User: The target is a PH domain-containing protein from Pseudomonadota.

Target sequence: MSKLRLLQASAAADKAWMIEVRKLFGERDAGMARFHGRATGEPGTHLRELYDCYVKAQDAYDAR

Starting minibinder: GDDDDLSEDEQEAFLKEQTKSFLNDTAPQLSEFFANGGRPYSKSVVARYKKHQQHFKNLVLELMDGDEDVEAFLDELFEAIIKLISN

Folding the sequences together gives this model.
């Protein structure tokens, strides 16, 4: 898979994850949640699913 | 090839959107850093910042064919930011 396609997948996963983070923490606090480690979510929640997808997409790019 | 997945116009739009997203993610954190008296962020926060910066740099360079001037600019900028928030 090309580098660009992997970057597109990472961007899409990041966007989906950050939409949920903004809903849960608010627009103002989303960056705090993201960079300070609060945005991973509890197991079984939609937030955790989105976080896991984001991590997998980044790992796929890094592994190439 | 696989680069045919996006037109030149689509690649430009993608770069613009990702640049806006990157700035929206990072600029408020820098503003908050200064508002809090410039206290260093923790190693884990800095690591998350570095990873986010690296991802954005990779995207920019892929879309700009590895332009050496762009790479040098981003390296200098990102290194300066990391030094600031980690010290």
């Amino acid at each position: 898979m090309s580098k660009l396609r992997l970057l597109q997948a990472s961007a899409a996963a990041d966007k989906a994850w950050m939409i949920e983070v903004r809903k849960l923490f608010g627009e103002r606090d989303a960056g705090m949640a993201r960079f300070h480690g609060r945005a991973t979510g509890e197991p079984g929640t939609h937030l955790r699913e989105l976080y896991d997808c984001y991590v997998k997409a980044q790992d796929a790019y890094d592994a190439r | 090839g696989d680069d045919d997945d996006l037109s030149e116009d689509e690649q430009e739009a993608f770069l613009k959107e990702q640049t806006k997203s990157f700035l929206n993610d990072t600029a408020p954190q820098l503003s908050e850093f200064f508002a809090n008296g410039g206290r260093p962020y923790s190693k884990s926060v800095v690591a998350r910042y570095k990873k986010h910066q690296q991802h954005f740099k990779n995207l920019v360079l892929e879309l700009m064919d590895g332009d050496e001037d762009v790479e040098a600019f981003l390296d200098e900028l990102f290194e300066a930011i990391i030094k600031l928030i980690s010290n």

Reply: Every structure described here, and every gain, loss or lack of change in binding, is a computational estimate rather than a measurement.

User: Binder Val45 rests against target Phe35 and His36, while binder Arg48 touches that phenylalanine and hydrogen-bonds to its backbone. Is a variant with valine 45 to phenylalanine and arginine 48 to tryptophan predicted to bind more tightly than the start?

Reply: No, predicted binding is far weaker, and no reliable bound arrangement emerges. The bulky rings may crowd this patch, or the lost hydrogen bond may matter. Neither edit is kept.

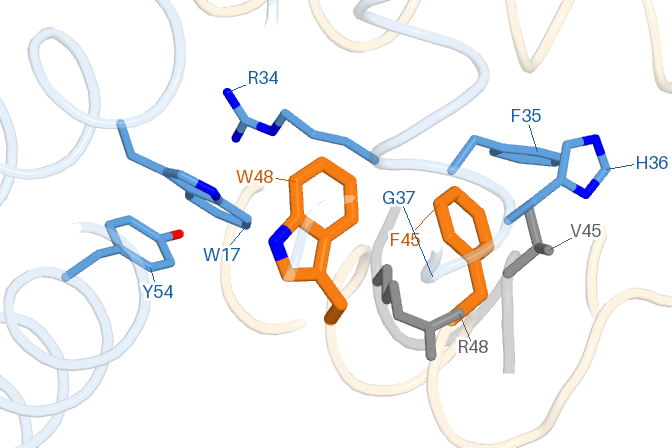
Valine 45 to phenylalanine and arginine 48 to tryptophan near target Phe35 and His36, with old side chains gray, new ones orange and target residues blue. Dashes in these pictures mark polar contacts in a single prediction; some don't hold up in repeat predictions, and the text doesn't count them.

User: Binder His52 hydrogen-bonds to target Arg34 and touches Phe35; binder His55 grazes target Leu7, Ser10, Ala11 and Gln58. Would you expect histidine 52 to aspartate with histidine 55 to aspartate to loosen the hold?

Reply: Yes, the predicted hold loosens, and the binder's placement becomes uncertain. Two new negative charges may be unwelcome near target Asp14.

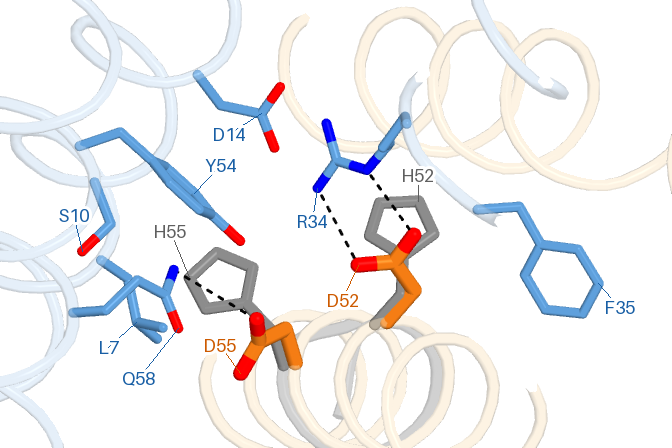
Histidines 52 and 55 to aspartate, with target Asp14, Arg34, Phe35 and Gln58.

User: Would histidine 52 to leucine alone, at that same contact with target Arg34 and Phe35, make the design bind any differently?

Reply: Yes, it is predicted to bind more weakly, with no dependable pose. Leucine is neither flat nor polar, and this site may prefer both.

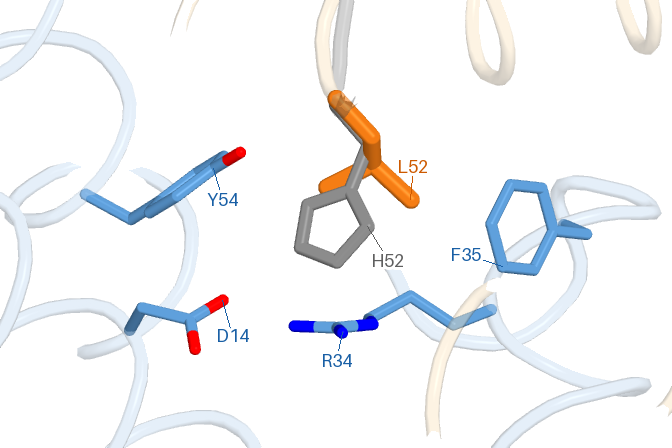
Histidine 52 to leucine, beside target Arg34 and Phe35.

User: Does histidine 52 to tryptophan, another ring facing target Arg34 and Phe35, give better affinity?

Reply: No, predicted affinity is poorer, so the starting design stands. Tryptophan touches both residues without the hydrogen bond, and binder Asp25 leaves target Phe35 and gains a salt bridge to Arg22. Histidine's compact ring may simply fit better.

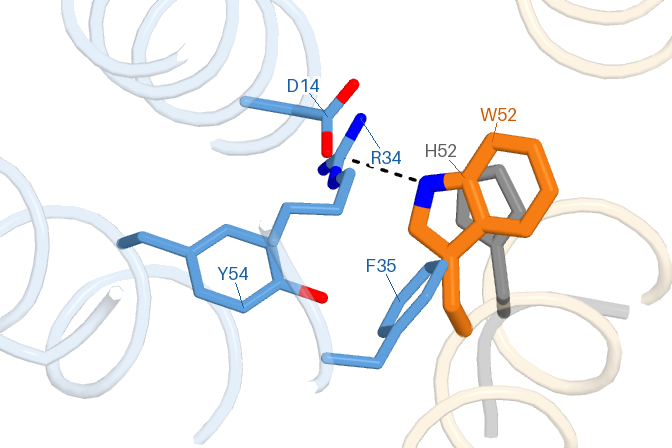
Histidine 52 to tryptophan, beside target Arg34 and Phe35.

User: Binder Ser44 has no lasting target contact, and binder Tyr49 lies against target Phe35. Does a variant with serine 44 to aspartate and tyrosine 49 to isoleucine bind more tightly?

Reply: Yes, it is predicted to bind more tightly and becomes the best design so far. Ile49 still touches target Phe35, while Asp44 finds no steady partner. Binder Pro28 and Gln29 gain contact with target Met32, and binder Phe14 with target Leu7, though losses include binder His52's hydrogen bond to target Arg34. The smaller isoleucine may let the helices settle better, but the credit cannot be divided between the edits.

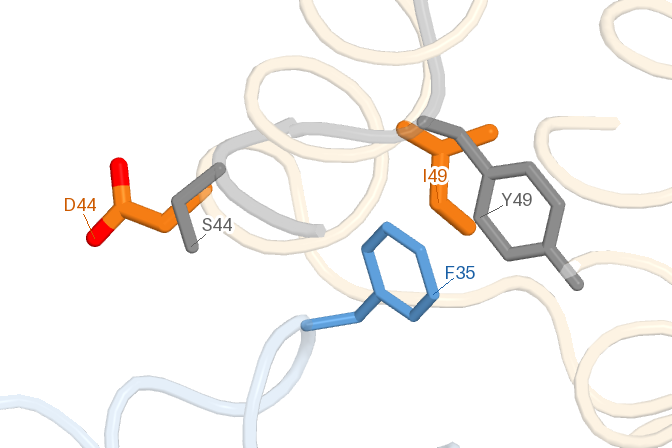
Serine 44 to aspartate and tyrosine 49 to isoleucine, with target Phe35.

User: Binder Ile49 now meets target Phe35, and binder Leu59 meets target Leu7. Would you expect isoleucine 49 to methionine with leucine 59 to phenylalanine to loosen the hold?

Reply: Yes, the modelled hold loosens. Both positions keep their partners, but the recent contacts of binder Phe14 and Pro28 disappear. The longer side chains may prop the surfaces apart.

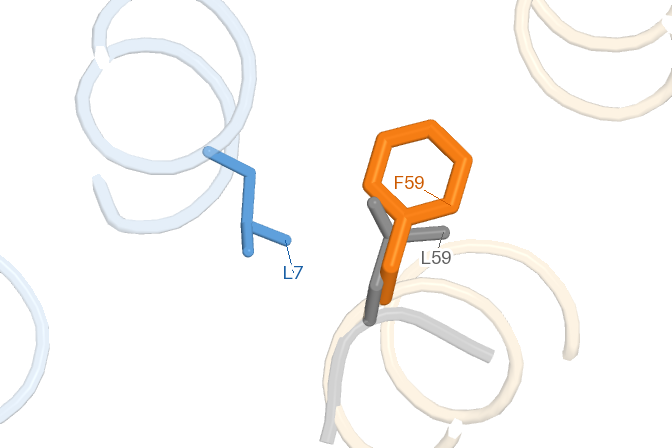
Leucine 59 to phenylalanine, beside target Leu7.

User: Binder Arg48 hydrogen-bonds to the backbone of target Phe35 and lies against it and Gly37. Would arginine 48 to leucine change binding from the best design so far?

Reply: Yes, predicted binding is far weaker, and the binder has no clear placement. Leucine cannot donate that hydrogen bond, which suggests the arginine is an anchor.

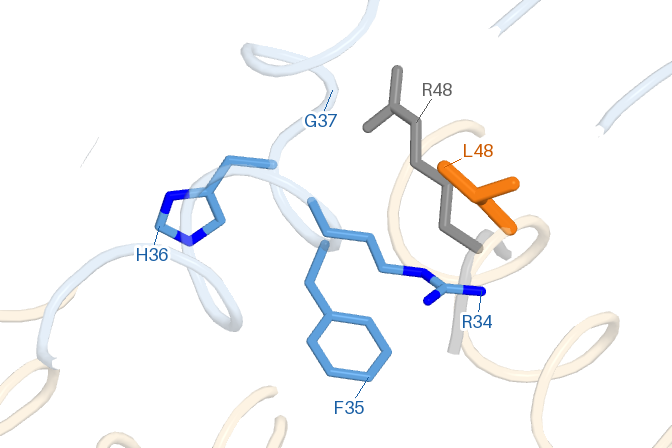
Arginine 48 to leucine, near target Phe35 and Gly37.

User: Binder His55 now hydrogen-bonds to target Ser10 and touches Gln58. Does histidine 55 to glutamine give better affinity?

Reply: Yes, predicted affinity is better, and the edit joins Asp44 and Ile49 in the best design so far. Gln55 touches and hydrogen-bonds to both target Tyr54 and Gln58, although binder Phe14 and Leu59 ease away from target Leu7. A flexible, neutral amide that both donates and accepts hydrogen bonds probably suits this polar pair.

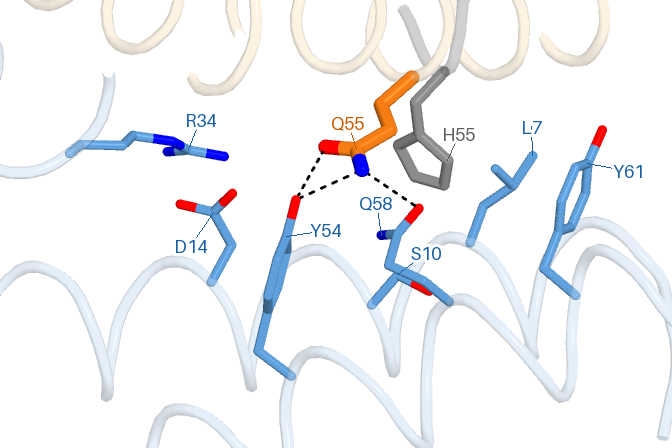
Histidine 55 to glutamine, with target Ser10, Tyr54 and Gln58.

User: Binder Leu63 sits against target Leu4. Does the leucine 63 to tryptophan variant bind more tightly?

Reply: No, computed binding is much weaker, with no trustworthy pose. Tryptophan is probably too large for this meeting of two leucines.

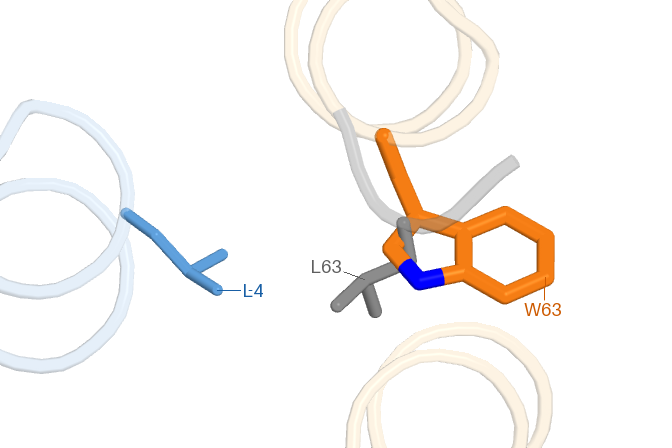
Leucine 63 to tryptophan, beside target Leu4.

User: Binder Glu32 touches target Met32 and hydrogen-bonds to His36; binder Glu62 lies along target Lys3, Leu4 and Leu7, forming a salt bridge with the lysine. Would you expect glutamate 32 to glutamine with glutamate 62 to isoleucine to loosen the hold?

Reply: Yes, the predicted hold loosens greatly. Gln32 still touches target Met32, and Ile62 meets target Lys3, Leu7 and Tyr61, but the hydrogen bond and salt bridge are gone. Packing apparently cannot replace them, though either edit could be responsible.

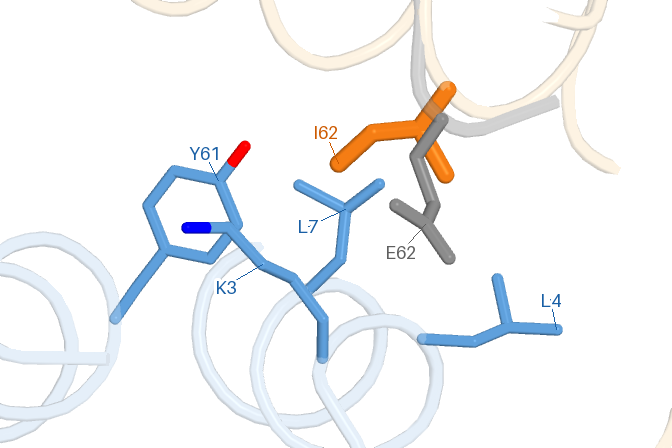
Glutamate 62 to isoleucine, with target Lys3, Leu4, Leu7 and Tyr61.

User: Binder Asp3 only brushes target Ser2, as binder Leu59 does target Leu7. Would aspartate 3 to leucine with leucine 59 to arginine make the design bind any differently?

Reply: Yes, it is expected to bind more weakly. Leu3 meets target Ser2, while Arg59 touches target Leu7 and Ala11 and forms a salt bridge with Asp14. However, binder Gln11 and Leu63 lose target Leu4, and binder Phe14 loses target Gln8. That lost packing may outweigh the new charge pair.

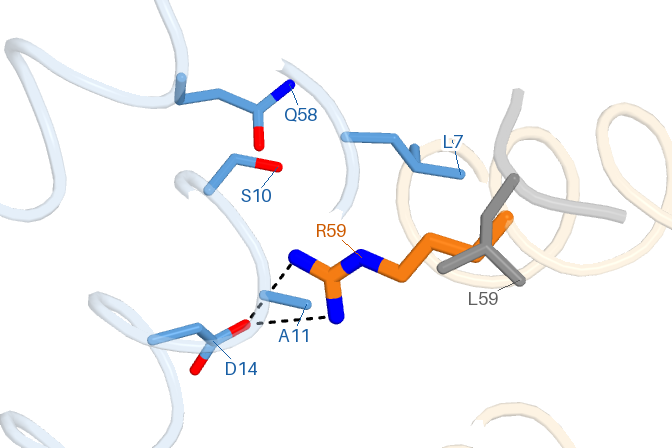
Leucine 59 to arginine, near target Leu7, Ala11 and Asp14.

User: Binder Lys51 makes only glancing contact with target Gln58. Does lysine 51 to glutamate give better affinity?

Reply: No, predicted affinity is far poorer, and the pose is uncertain. So faint a contact does not explain this, although repulsion from nearby target Asp62 is possible.

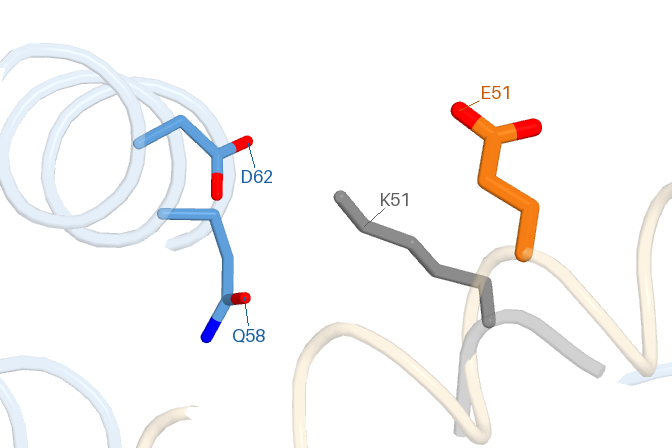
Lysine 51 to glutamate, overlaid on the earlier design's pose, with target Gln58 and Asp62.

User: Binder Ile49 touches target Phe35, and binder Gln55 hydrogen-bonds to target Tyr54 and Gln58. Does a variant with isoleucine 49 to tyrosine and glutamine 55 to arginine bind more tightly?

Reply: No, modelled binding is weaker. Tyr49 keeps the contact with target Phe35, while Arg55 trades both hydrogen bonds for a salt bridge to target Asp14, close to the positive Arg34. That may be a poor exchange, but the restored tyrosine could also contribute.

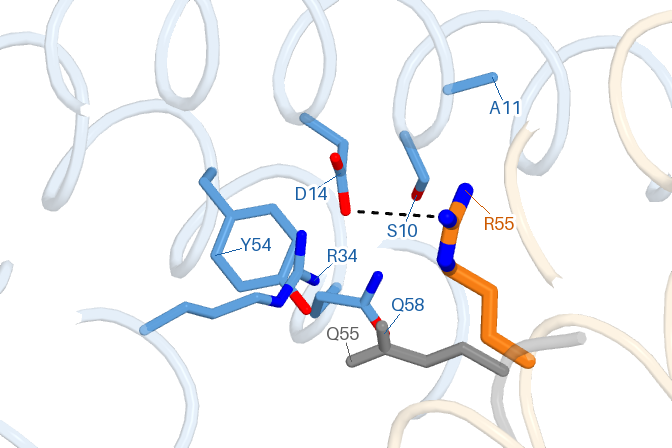
Glutamine 55 to arginine, with target Asp14, Arg34, Tyr54 and Gln58.

User: Binder Glu17 forms a salt bridge with target Lys15, and binder Gln29 rests on target Met32 and Phe35. Would you expect glutamate 17 to leucine with glutamine 29 to leucine to loosen the hold?

Reply: No, the predicted hold is about the same, and the edits are not kept. Leu17 has no steady partner, while Leu29 preserves both contacts. The salt bridge seems dispensable, unless the two edits offset each other.

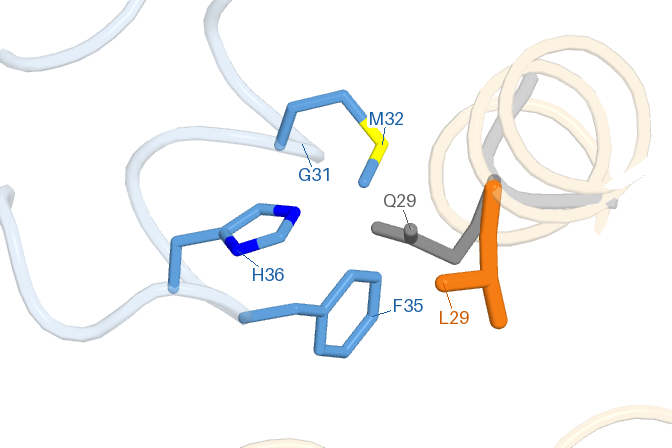
Glutamine 29 to leucine, beside target Met32 and Phe35.

User: Binder Glu32 engages target Met32 and His36, and binder Arg48 engages target Phe35 and Gly37. Would glutamate 32 to tyrosine with arginine 48 to histidine change binding?

Reply: Yes, predicted binding is much weaker, without a credible bound arrangement. Histidine is probably too short to reach the target backbone as arginine does, and losing the glutamate may add to the cost.

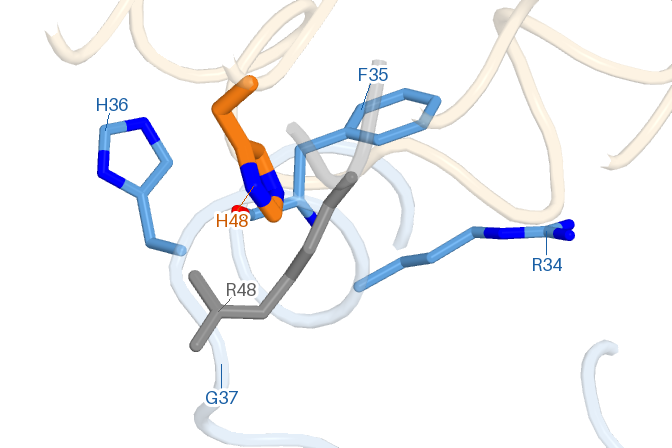
Arginine 48 to histidine, overlaid on the earlier design's pose, near target Phe35 and Gly37.

User: Binder Asp25 forms a salt bridge with target Arg34 but lies near the negative Asp14. Does aspartate 25 to glutamate give better affinity?

Reply: No, computed affinity is far poorer. Glu25 pairs with target Arg22 instead, and the binder shifts, gaining some contacts but losing others, including that of its Val45 with target Phe35. The charge is unchanged, so the extra length probably favors a less suitable alignment.

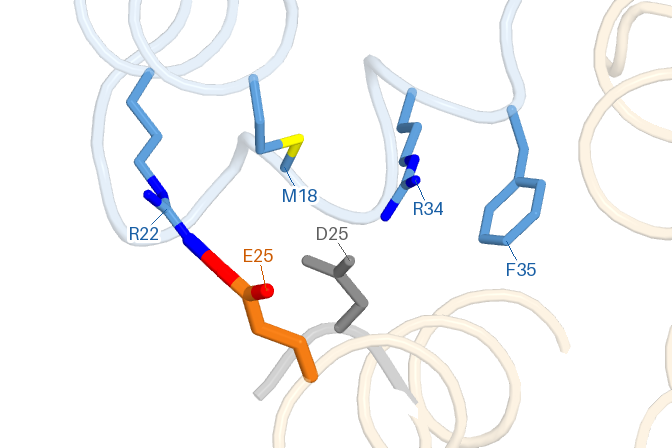
Aspartate 25 to glutamate, with target Arg22 and Arg34.

User: Binder Gln29 touches target Met32 and Phe35, and binder His52 also touches that phenylalanine. Does a variant with glutamine 29 to aspartate and histidine 52 to aspartate bind more tightly?

Reply: No, predicted binding is far weaker, and the binder cannot be placed reliably. Short, charged side chains are costly to bury and probably cover this greasy patch poorly.

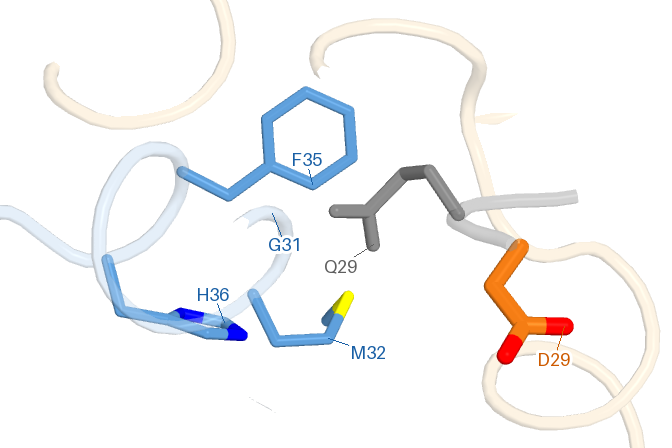
Glutamine 29 to aspartate, beside target Met32 and Phe35.

User: Would you expect arginine 48 to valine, at the binder's contact with target Gly37 and the Phe35 backbone, to loosen the hold?

Reply: Yes, the predicted hold loosens sharply, leaving no convincing pose. As with the other replacements here, the likely cause is losing arginine's combination of reach and hydrogen bonding.

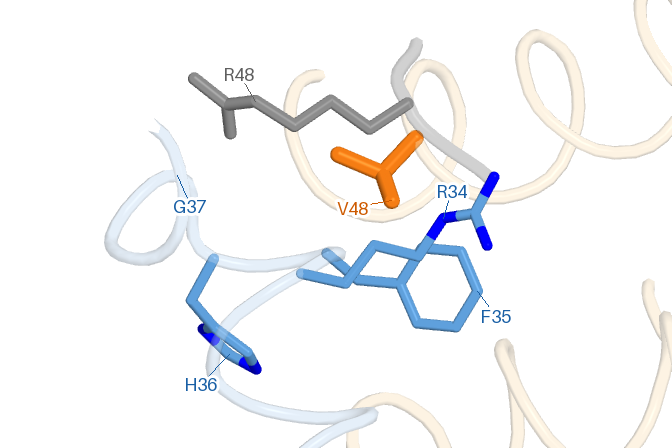
Arginine 48 to valine, overlaid on the earlier design's pose, near target Phe35 and Gly37.

User: Which design is best overall?

Reply: It carries serine 44 to aspartate, tyrosine 49 to isoleucine and histidine 55 to glutamine. It is predicted to bind far better than the start, with a confidently modelled interface.

Final sequence: GDDDDLSEDEQEAFLKEQTKSFLNDTAPQLSEFFANGGRPYSKDVVARIKKHQQQFKNLVLELMDGDEDVEAFLDELFEAIIKLISN

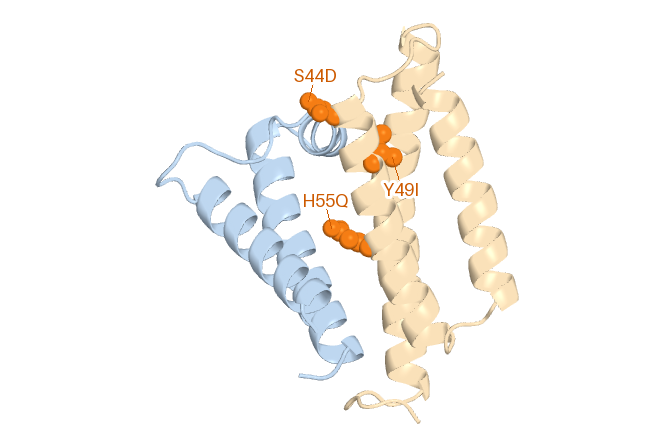
The final complex, with the target pale blue, the binder pale orange and side chains that differ from the start as orange spheres.

User: What does this target want from a binder?

Reply: The predictions favor enclosing target Phe35 with binder Gln29, Val45, Arg48, Ile49 and His52. Arginine at 48, reaching the target backbone, has the clearest support. Histidine outdoes every replacement tried at 52, and isoleucine appears to suit 49, though it is never tested alone.

Around that center, they favor precisely placed polar groups on the binder: a short acid at 25 for target Arg34, and a neutral amide at 55 for target Tyr54 and Gln58. They also favor keeping the glutamates at 32 and 62, tested as a pair, for target His36 and Lys3, and a moderately sized hydrophobic residue at 63 for target Leu4.

They disfavor tryptophan at binder position 52 or 63, a longer acid at 25, charge reversal at 51, and aspartate at 52 together with another at 29 or 55. A new salt bridge is no guarantee of better predicted binding when existing packing or hydrogen bonds are lost along the way.